# Refining a nanobody against a DUF177 domain-containing protein

The target is a DUF177 domain-containing protein, of which the sequence here may represent one domain. The binder is a 116-residue nanobody.

Target sequence: MQIEFKKISLNGVHFETSLDEIRFSGEAIKSGHSLVKCTGVMEGTLAHVCDRCGEAFNIAVNERVEVFASEGLYQDQEGEELLNVIEFFDGSIDLTEMLQSEIEAFKSDYHYCGQCEQLKGE

Starting nanobody: QLQLVESGGGLVQAGGSLRLSCTASGSAFRMGWFRQGPGKEREFVAYITLFDGKTYYADSVKGRFTISRDNAKNTLYLQMNSLKSEDTAVYYCAALDVGLNRRPVWGKGTRVTVSS

The two are predicted to dock like this:
């Protein structure tokens, strides 16, 4: 799913896109010059390997996401603001590419299977 | 840390061709080529997505340049055909939107000079 930057206003645009077993839905709202703020929820299931025991399991995903889409290269200002920014270069936001990027970021954290989660309580 | 090394730049006659290469030391989800001509700002040339291999091109190079990737070698290519004097620039490989660090990682660049 793609949304043209020029069609996004301060009132925003609803979106929903999916990749594999994950759905991403929310609002895309103009946020300054050449920036669009995408906020929403990433929900579904991911196949993963437990970071403690190595057993395969499915993670239940329910994460609030905030990502800024930039029309062109985004340069940090002097005094640096740490925004979660994804650049696009064809005049449109590709929400599926954005979703894939968020899934990979989510997978980079530790995730444990149910059995290993129970052991954390002991 | 992800590192990018470009190669393949040089001097070429107008109408000629060059192929640029960029070898990455690790994985990146989106990779692309940018260029900076004399007295100009760095501009977008092309990028390719890892997931589905979709390609995107600046209007100024569409139909003349082709971006591709060899995932087995972690190598990005830019085939540049029908070169024009306005293609003269330092060409940079970039790893865009690398998950944990949302800032591009840049190579040092490779110079392309197109003479008449």
């Amino acid at each position: 799913m793609q949304i043209e930057f020029k069609k996004i206003s301060l009132n925003g645009v609803h979106f929903e896109t999916s990749l594999d077993e994950i759905r991403f839905s929310g609002e895309a709202i103009k946020s300054g010059h050449s920036l669009v703020k995408c906020t929403g929820v990433m929900e579904g299931t991911l196949a993963h390997v437990c970071d403690r025991c190595g057993e395969a399991f499915n993670i239940a995903v329910n994460e609030r996401v905030e990502v800024f889409a930039s029309e062109g290269l985004y340069q940090d200002q002097e005094g640096e603001e740490l925004l979660n920014v994804i650049e696009f270069f064809d005049g449109s936001i590709d929400l599926t590419e954005m979703l894939q990027s968020e899934i990979e970021a989510f997978k980079s954290d530790y995730h444990y299977c149910g059995q290993c989660e129970q052991l954390k309580g002991e | 840390q992800l590192q990018l090394v470009e190669s393949g730049g040089g001097l070429v006659q107008a109408g000629g061709s060059l192929r640029l290469s960029c070898t990455a030391s690790g994985s990146a989800f989106r990779m692309g080529w940018f260029r900076q001509g004399p007295g100009k700002e760095r501009e977008f040339v092309a990028y390719i997505t890892l997931f589905d291999g979709k390609t995107y091109y600046a209007d100024s190079v569409k139909g003349r340049f082709t971006i591709s990737r060899d995932n087995a070698k972690n190598t990005l290519y830019l085939q540049m055909n029908s070169l024009k004097s306005e293609d003269t620039a330092v060409y940079y490989c970039a790893a865009l939107d690398v998950g944990l660090n949302r800032r591009p990682v840049w190579g040092k660049g490779t110079r392309v000079t197109v003479s008449s």

Numbering runs sequentially along each chain rather than following an antibody scheme. The target site combines a helical face (including E97, Q100, S101, E102 and E104), a strand (V85 to F88) and loops bearing hydrophobic L73 and F89. At the start, nanobody R30 and R102 pair with target E97 and E102, while the nanobody's F34, F44, Y47 and W106 cover the hydrophobic patch.

All structures and outcomes here are computed predictions, and real binding may differ. Each trial modifies the best design so far, called the parent sequence.

## Trial 1: F29Y/R30Y/Y47R/R102Q

F29Y/R30Y/Y47R/R102Q is strongly disfavored by the calculation. It removes the arginines that form salt bridges to target E97 and E102, along with a ring resting on target F89. Lost charge pairing is a plausible cause, but the variant cannot be placed reliably and no single change can be blamed.

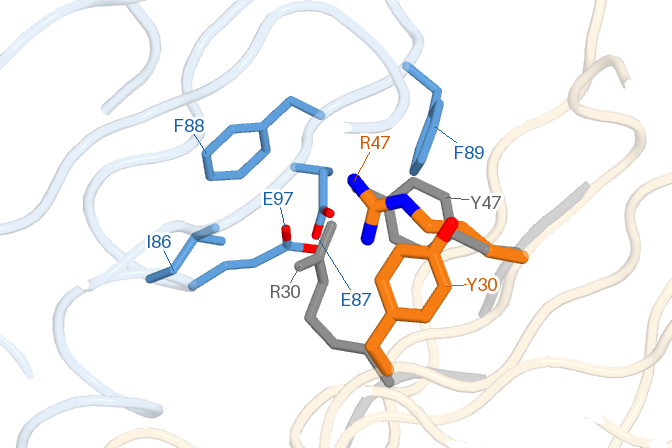
Y47R and R30Y laid onto the parent's pose near target E87, F89 and E97, with old side chains gray, new ones orange and target residues blue. In every panel, a dashed line is a polar contact in that particular model; a bond that most other predictions lack is treated as absent in the text.

## Trial 2: T49G/L96Y/L100T/R103Y

The T49G/L96Y/L100T/R103Y variant is predicted to bind more weakly. In the parent sequence, T49 lies against target E97 and R103 pairs with target D76. Glycine lacks a side chain and tyrosine a charge, so both contacts may suffer, although the new arrangement is uncertain.

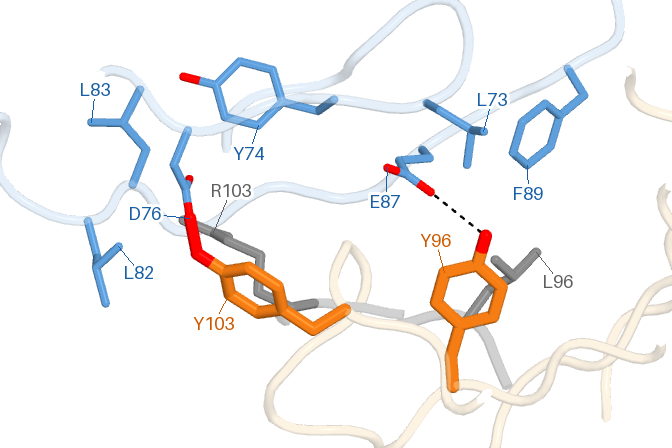
R103Y and L96Y near target D76, L83 and F89.

## Trial 3: L96I

With L96I, predicted binding is reduced. This CDR3 leucine only grazes target F89, and the variant has no dependable pose, so contacts explain little. Branching closer to the backbone might disturb the loop.

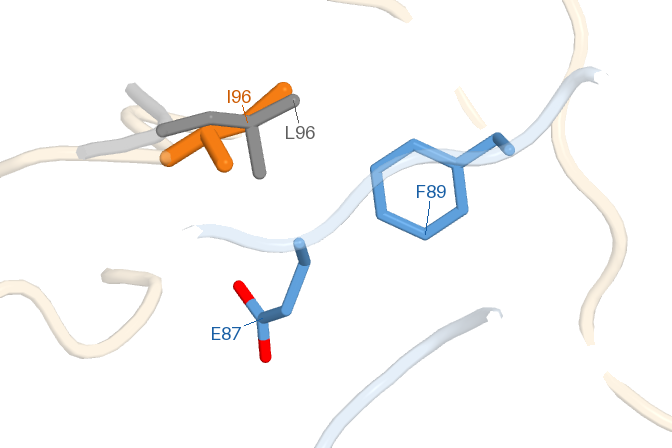
L96I beside target E87 and F89.

## Trial 4: R30Y/D97P

R30Y/D97P greatly reduces predicted binding. Nanobody R30, in CDR1, holds both the backbone of target E87 and the carboxylate of target E97, while nanobody D97 hydrogen bonds to target S101. No clear complex emerges, perhaps because tyrosine forfeits the charge and proline constrains CDR3.

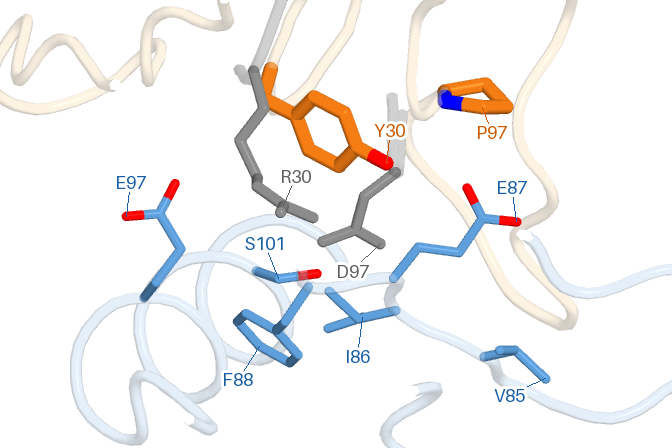
R30Y and D97P near target E87, E97 and S101.

## Trial 5: R30K/P104A

R30K/P104A is probably disfavored by the calculation. Lysine preserves the backbone hydrogen bond to target E87 and the salt bridge to target E97. However, alanine hardly reaches target E87, where proline sat snugly, and nanobody Y56 loses its hydrogen bond to target E97.

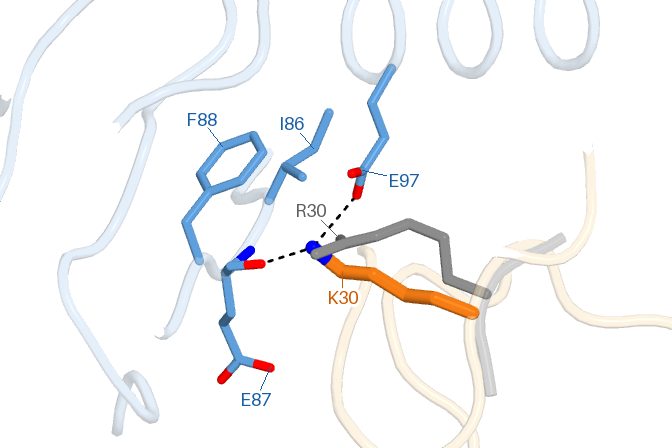
R30K beside target E87 and E97.

## Trial 6: A28S/D97G/R103A/P104G

For A28S/D97G/R103A/P104G, much weaker binding is predicted. Nanobody A28 has no lasting contact, but the other changes strip away side chains that engage target S101, D76 and E87. Two added glycines may also loosen CDR3, though the variant's placement is unresolved.

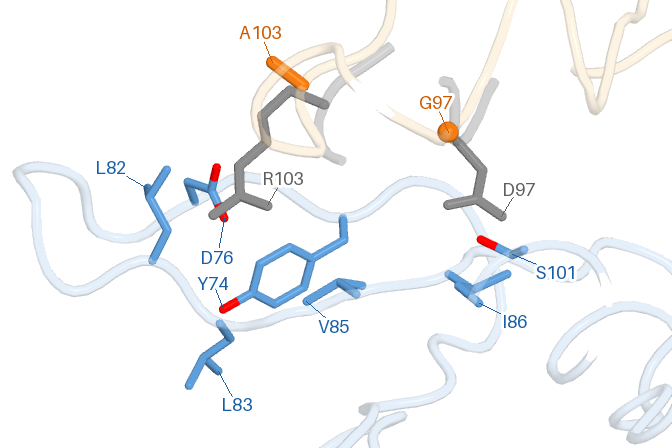
R103A and D97G near target D76, L83 and S101.

## Trial 7: F51E

F51E leaves predicted binding essentially unchanged. The CDR2 phenylalanine leans on target Q100, whereas glutamate only brushes it, suggesting that this contact contributes little. The parent sequence keeps F51.

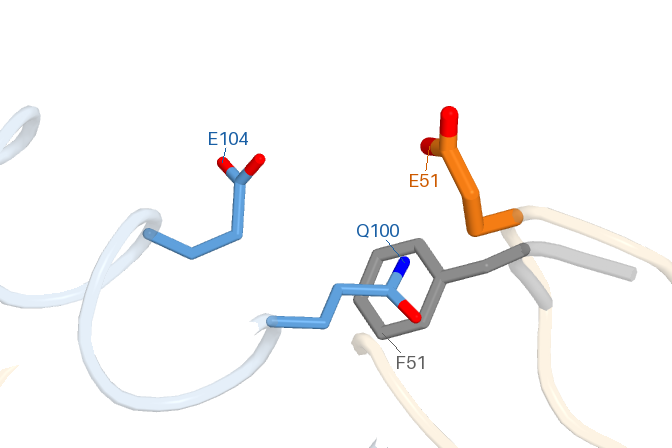
F51E near target Q100 and E104.

## Trial 8: T49V/R102K

The T49V/R102K variant is predicted to bind more tightly and becomes the parent sequence. Valine, shaped much like threonine, stays against target E97. Lysine retains arginine's links to target N84, S101 and E102 and adds contact with target V85, so the slimmer cation may fit better. Nanobody F29 also shifts from target E104 toward E97, and nanobody Y56 leaves target D90. Either change could account for the gain.

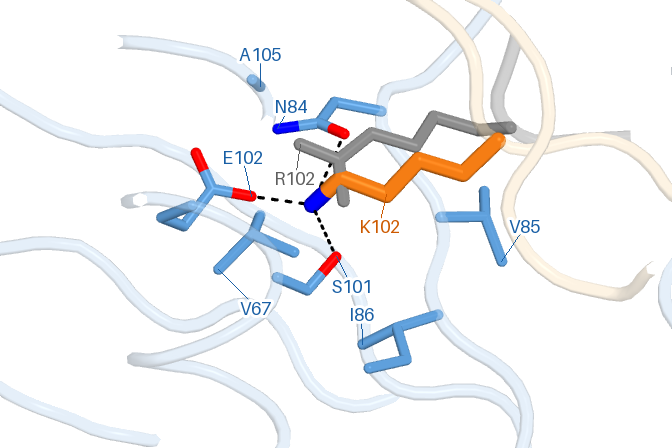
R102K among target N84, V85, S101 and E102.

## Trial 9: F29K/N101W

F29K/N101W sharply reduces predicted binding. In the parent sequence, F29 lies across target E97, Q100 and S101, and N101 touches target L82. Lysine may miss the ring's broad contact, or tryptophan may crowd the loop; without a trustworthy pose, both remain guesses.

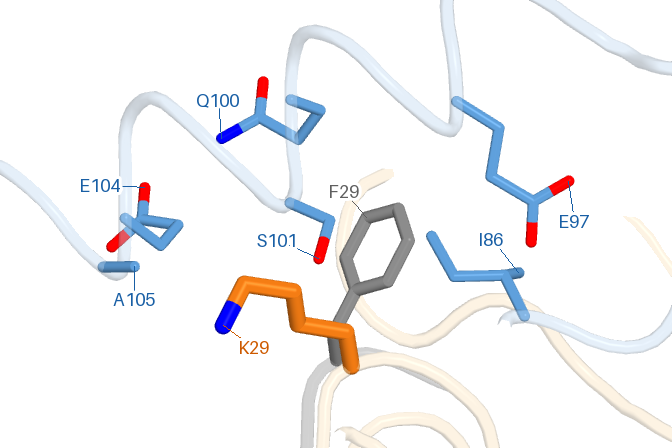
F29K near target E97, Q100, S101 and E104.

## Trial 10: R30G/K102R/R103K/P104T

The combination R30G/K102R/R103K/P104T is heavily disfavored by the calculation. Its new contacts cannot be determined. Arginine at nanobody position 102 was compatible with the starting interface, so a likelier cause is R30G, which deletes the link between the target's strand and helix.

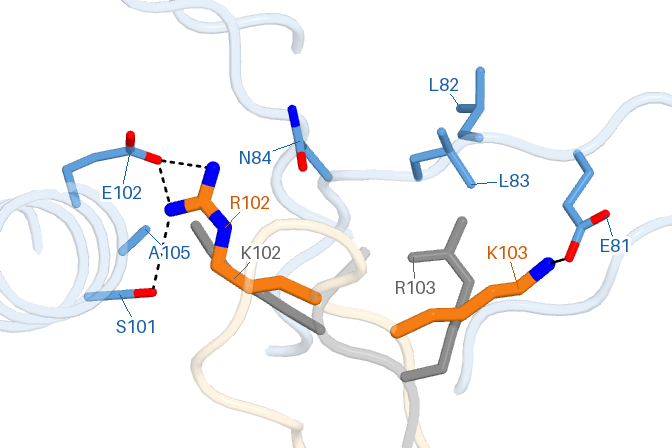
K102R and R103K near target L83, N84, S101 and E102.

## Trial 11: P104H

With P104H, predicted binding improves, and the change is carried forward. Proline merely rests against target E87, while histidine hydrogen bonds to it. Nanobody F29 and V98 gain contact with target E104, although Y47 and Y56 lose their hydrogen bonds to target E97. The benefit may reflect the new donor or a resettling of CDR3.

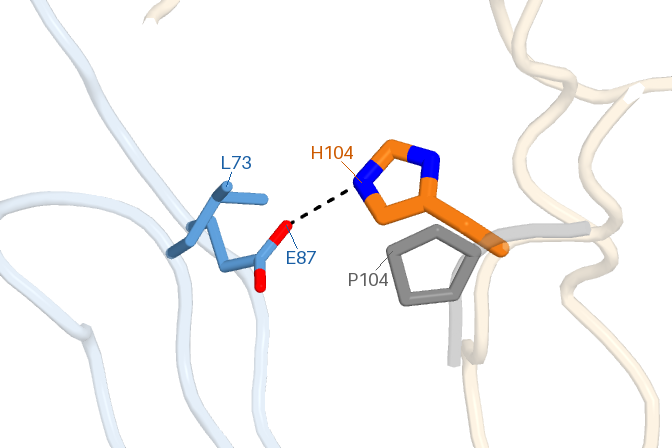
P104H beside target L73 and E87.

## Trial 12: D52N/K54R/D97V/R103E

D52N/K54R/D97V/R103E is favored by the calculation, and all four changes enter the parent sequence. In CDR2, R54 forms a salt bridge with target D94 that lysine did not, while R103E gives up the bonds to target D76 and L83. Nanobody positions 52 and 97 have no persistent contact just before or after the change, but removing their negative charges may suit this acidic site. Nanobody Y47 regains its hydrogen bond to target E97, and L96 and K102 settle onto target I86. The individual contributions cannot be separated.

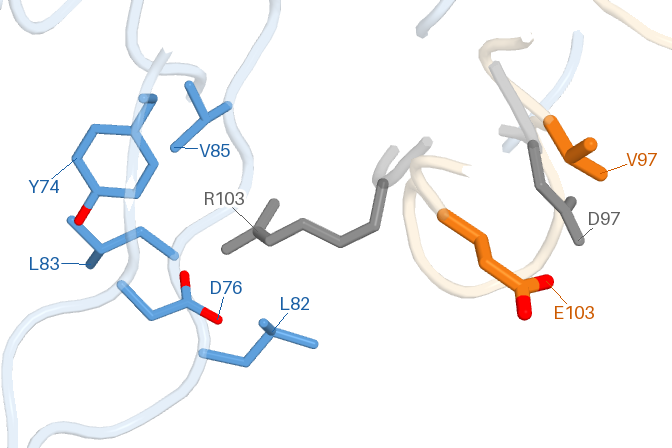
R103E and D97V with target Y74, D76, L83 and V85.

## Trial 13: R30N

R30N is predicted to weaken binding. Asparagine still hydrogen bonds to target E97, but loses the salt bridges arginine now makes to target E87 and E97, as well as the backbone bond. A short, neutral side chain seems unable to span both partners.

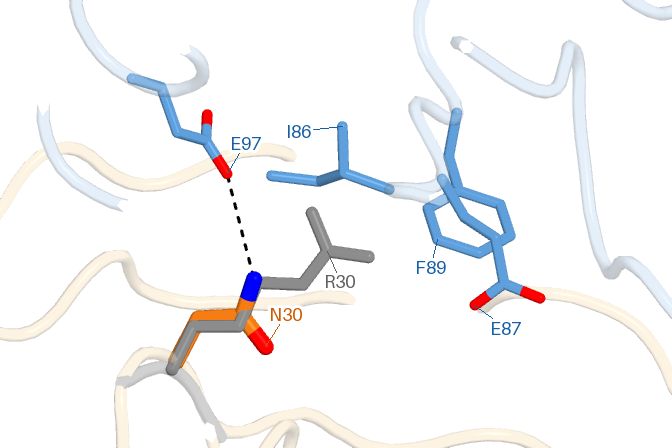
R30N near target E87 and E97.

## Trial 14: F51Y/Y56N/V98S/H104P

After F51Y/Y56N/V98S/H104P, predicted binding falls steeply. The changes remove a ring that meets target D90 and D94, make a nonpolar contact with the target helix polar, and reverse P104H. Any of these could matter, and no convincing pose is available to distinguish them.

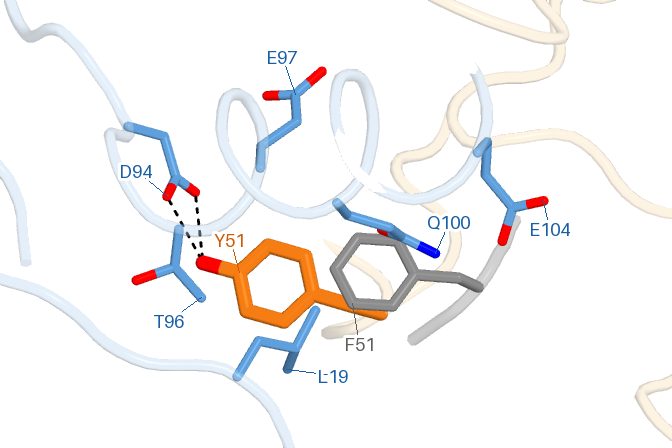
F51Y near target T96, E97 and Q100.

## Trial 15: R30Y/Y47L/Y56S/L96T

The R30Y/Y47L/Y56S/L96T variant is predicted to bind far more weakly. The nanobody shifts, and its Y30 reaches target E87 and F89 without arginine's salt bridges. Nanobody L47 and S56 lack the tyrosines' hydrogen bonds to target E97 and D94, and nanobody T96 loses touch with target I86. New CDR2 contacts, including R54 with target D90, apparently do not compensate.

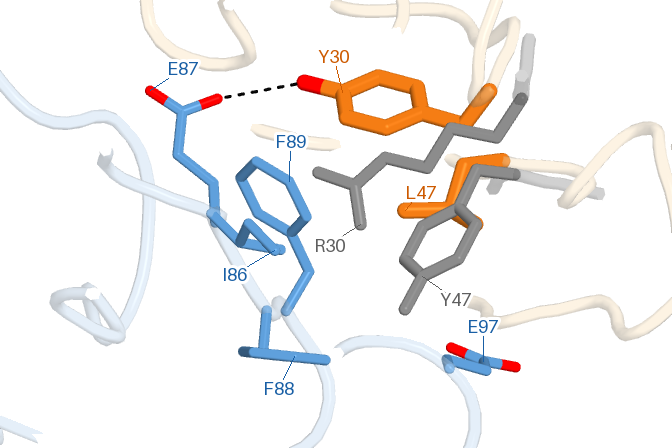
R30Y and Y47L near target E87, F89 and E97.

## Trial 16: F29Q/V98Y

F29Q/V98Y is markedly disfavored by the calculation. Nanobody F29 and V98 together cover the target helix from E97 to A105. Glutamine offers less nonpolar surface and tyrosine may be too bulky, though the modelled complex is too uncertain to confirm either.

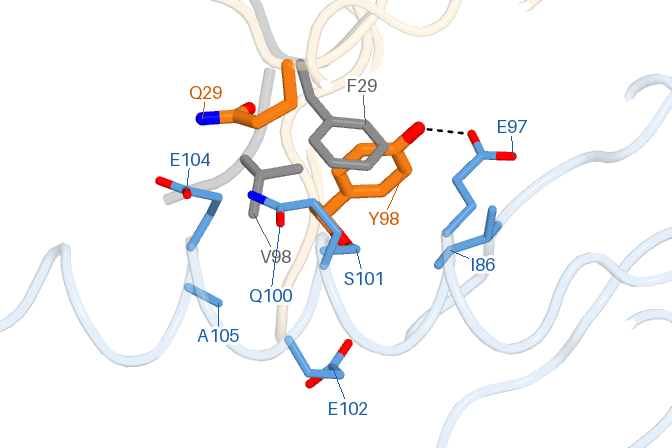
V98Y and F29Q along target E97, S101, E104 and A105.

## Trial 17: R30I

R30I brings a large drop in predicted binding. Isoleucine's side chain can neither hydrogen bond nor pair with target E87 and E97. No reliable pose is found, consistent with arginine serving as an anchor.

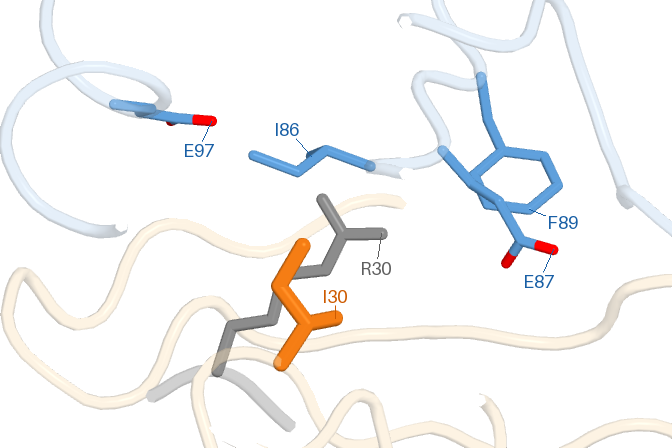
R30I near target I86, E87 and E97.

## The resulting design

The best design comes from trial 12 and carries T49V/D52N/K54R/D97V/R102K/R103E/P104H. It is predicted to bind much more tightly than the starting nanobody, with a confidently modelled interface.

Final sequence: QLQLVESGGGLVQAGGSLRLSCTASGSAFRMGWFRQGPGKEREFVAYIVLFNGRTYYADSVKGRFTISRDNAKNTLYLQMNSLKSEDTAVYYCAALVVGLNKEHVWGKGTRVTVSS

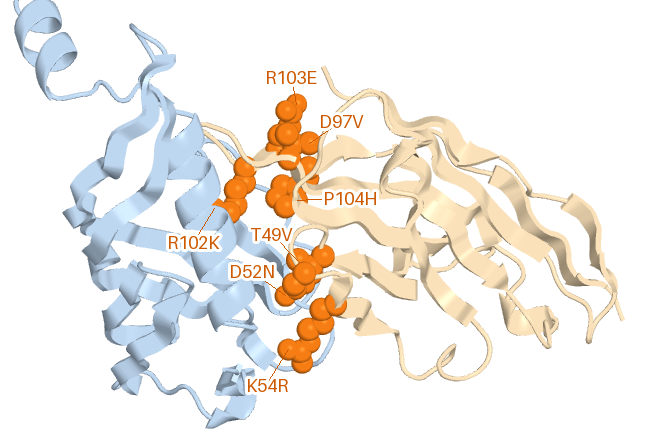
The final complex, with the target pale blue, the nanobody pale orange and side chains that differ from the start as orange spheres.

## What this target wants from a binder

The predictions favor well-placed positive charges: nanobody R30 between target E87 and E97, K102 at target E102, and R54 at target D94. Evidence is firmest for R30, where both single replacements are disfavored; K102 and R54 arrive alongside other changes. Not every salt bridge is needed, since the best design has none to target D76.

Around these charges, the favored design lays nanobody F29 and V98 on the helix, L96 on target I86, and aromatic F34, F44, Y47 and W106 over target L73 and F89. The nanobody's Y47 and Y56 also supply hydrogen bonds, and histidine is preferred to proline at its position 104, facing target E87. Nanobody position 51 appears tolerant.

The calculations argue against neutral residues at nanobody position 30 and isoleucine at 96. More tentatively, because those changes come in groups, they discourage replacing the nanobody's rings at 29, 47 and 56 or adding glycines to CDR3.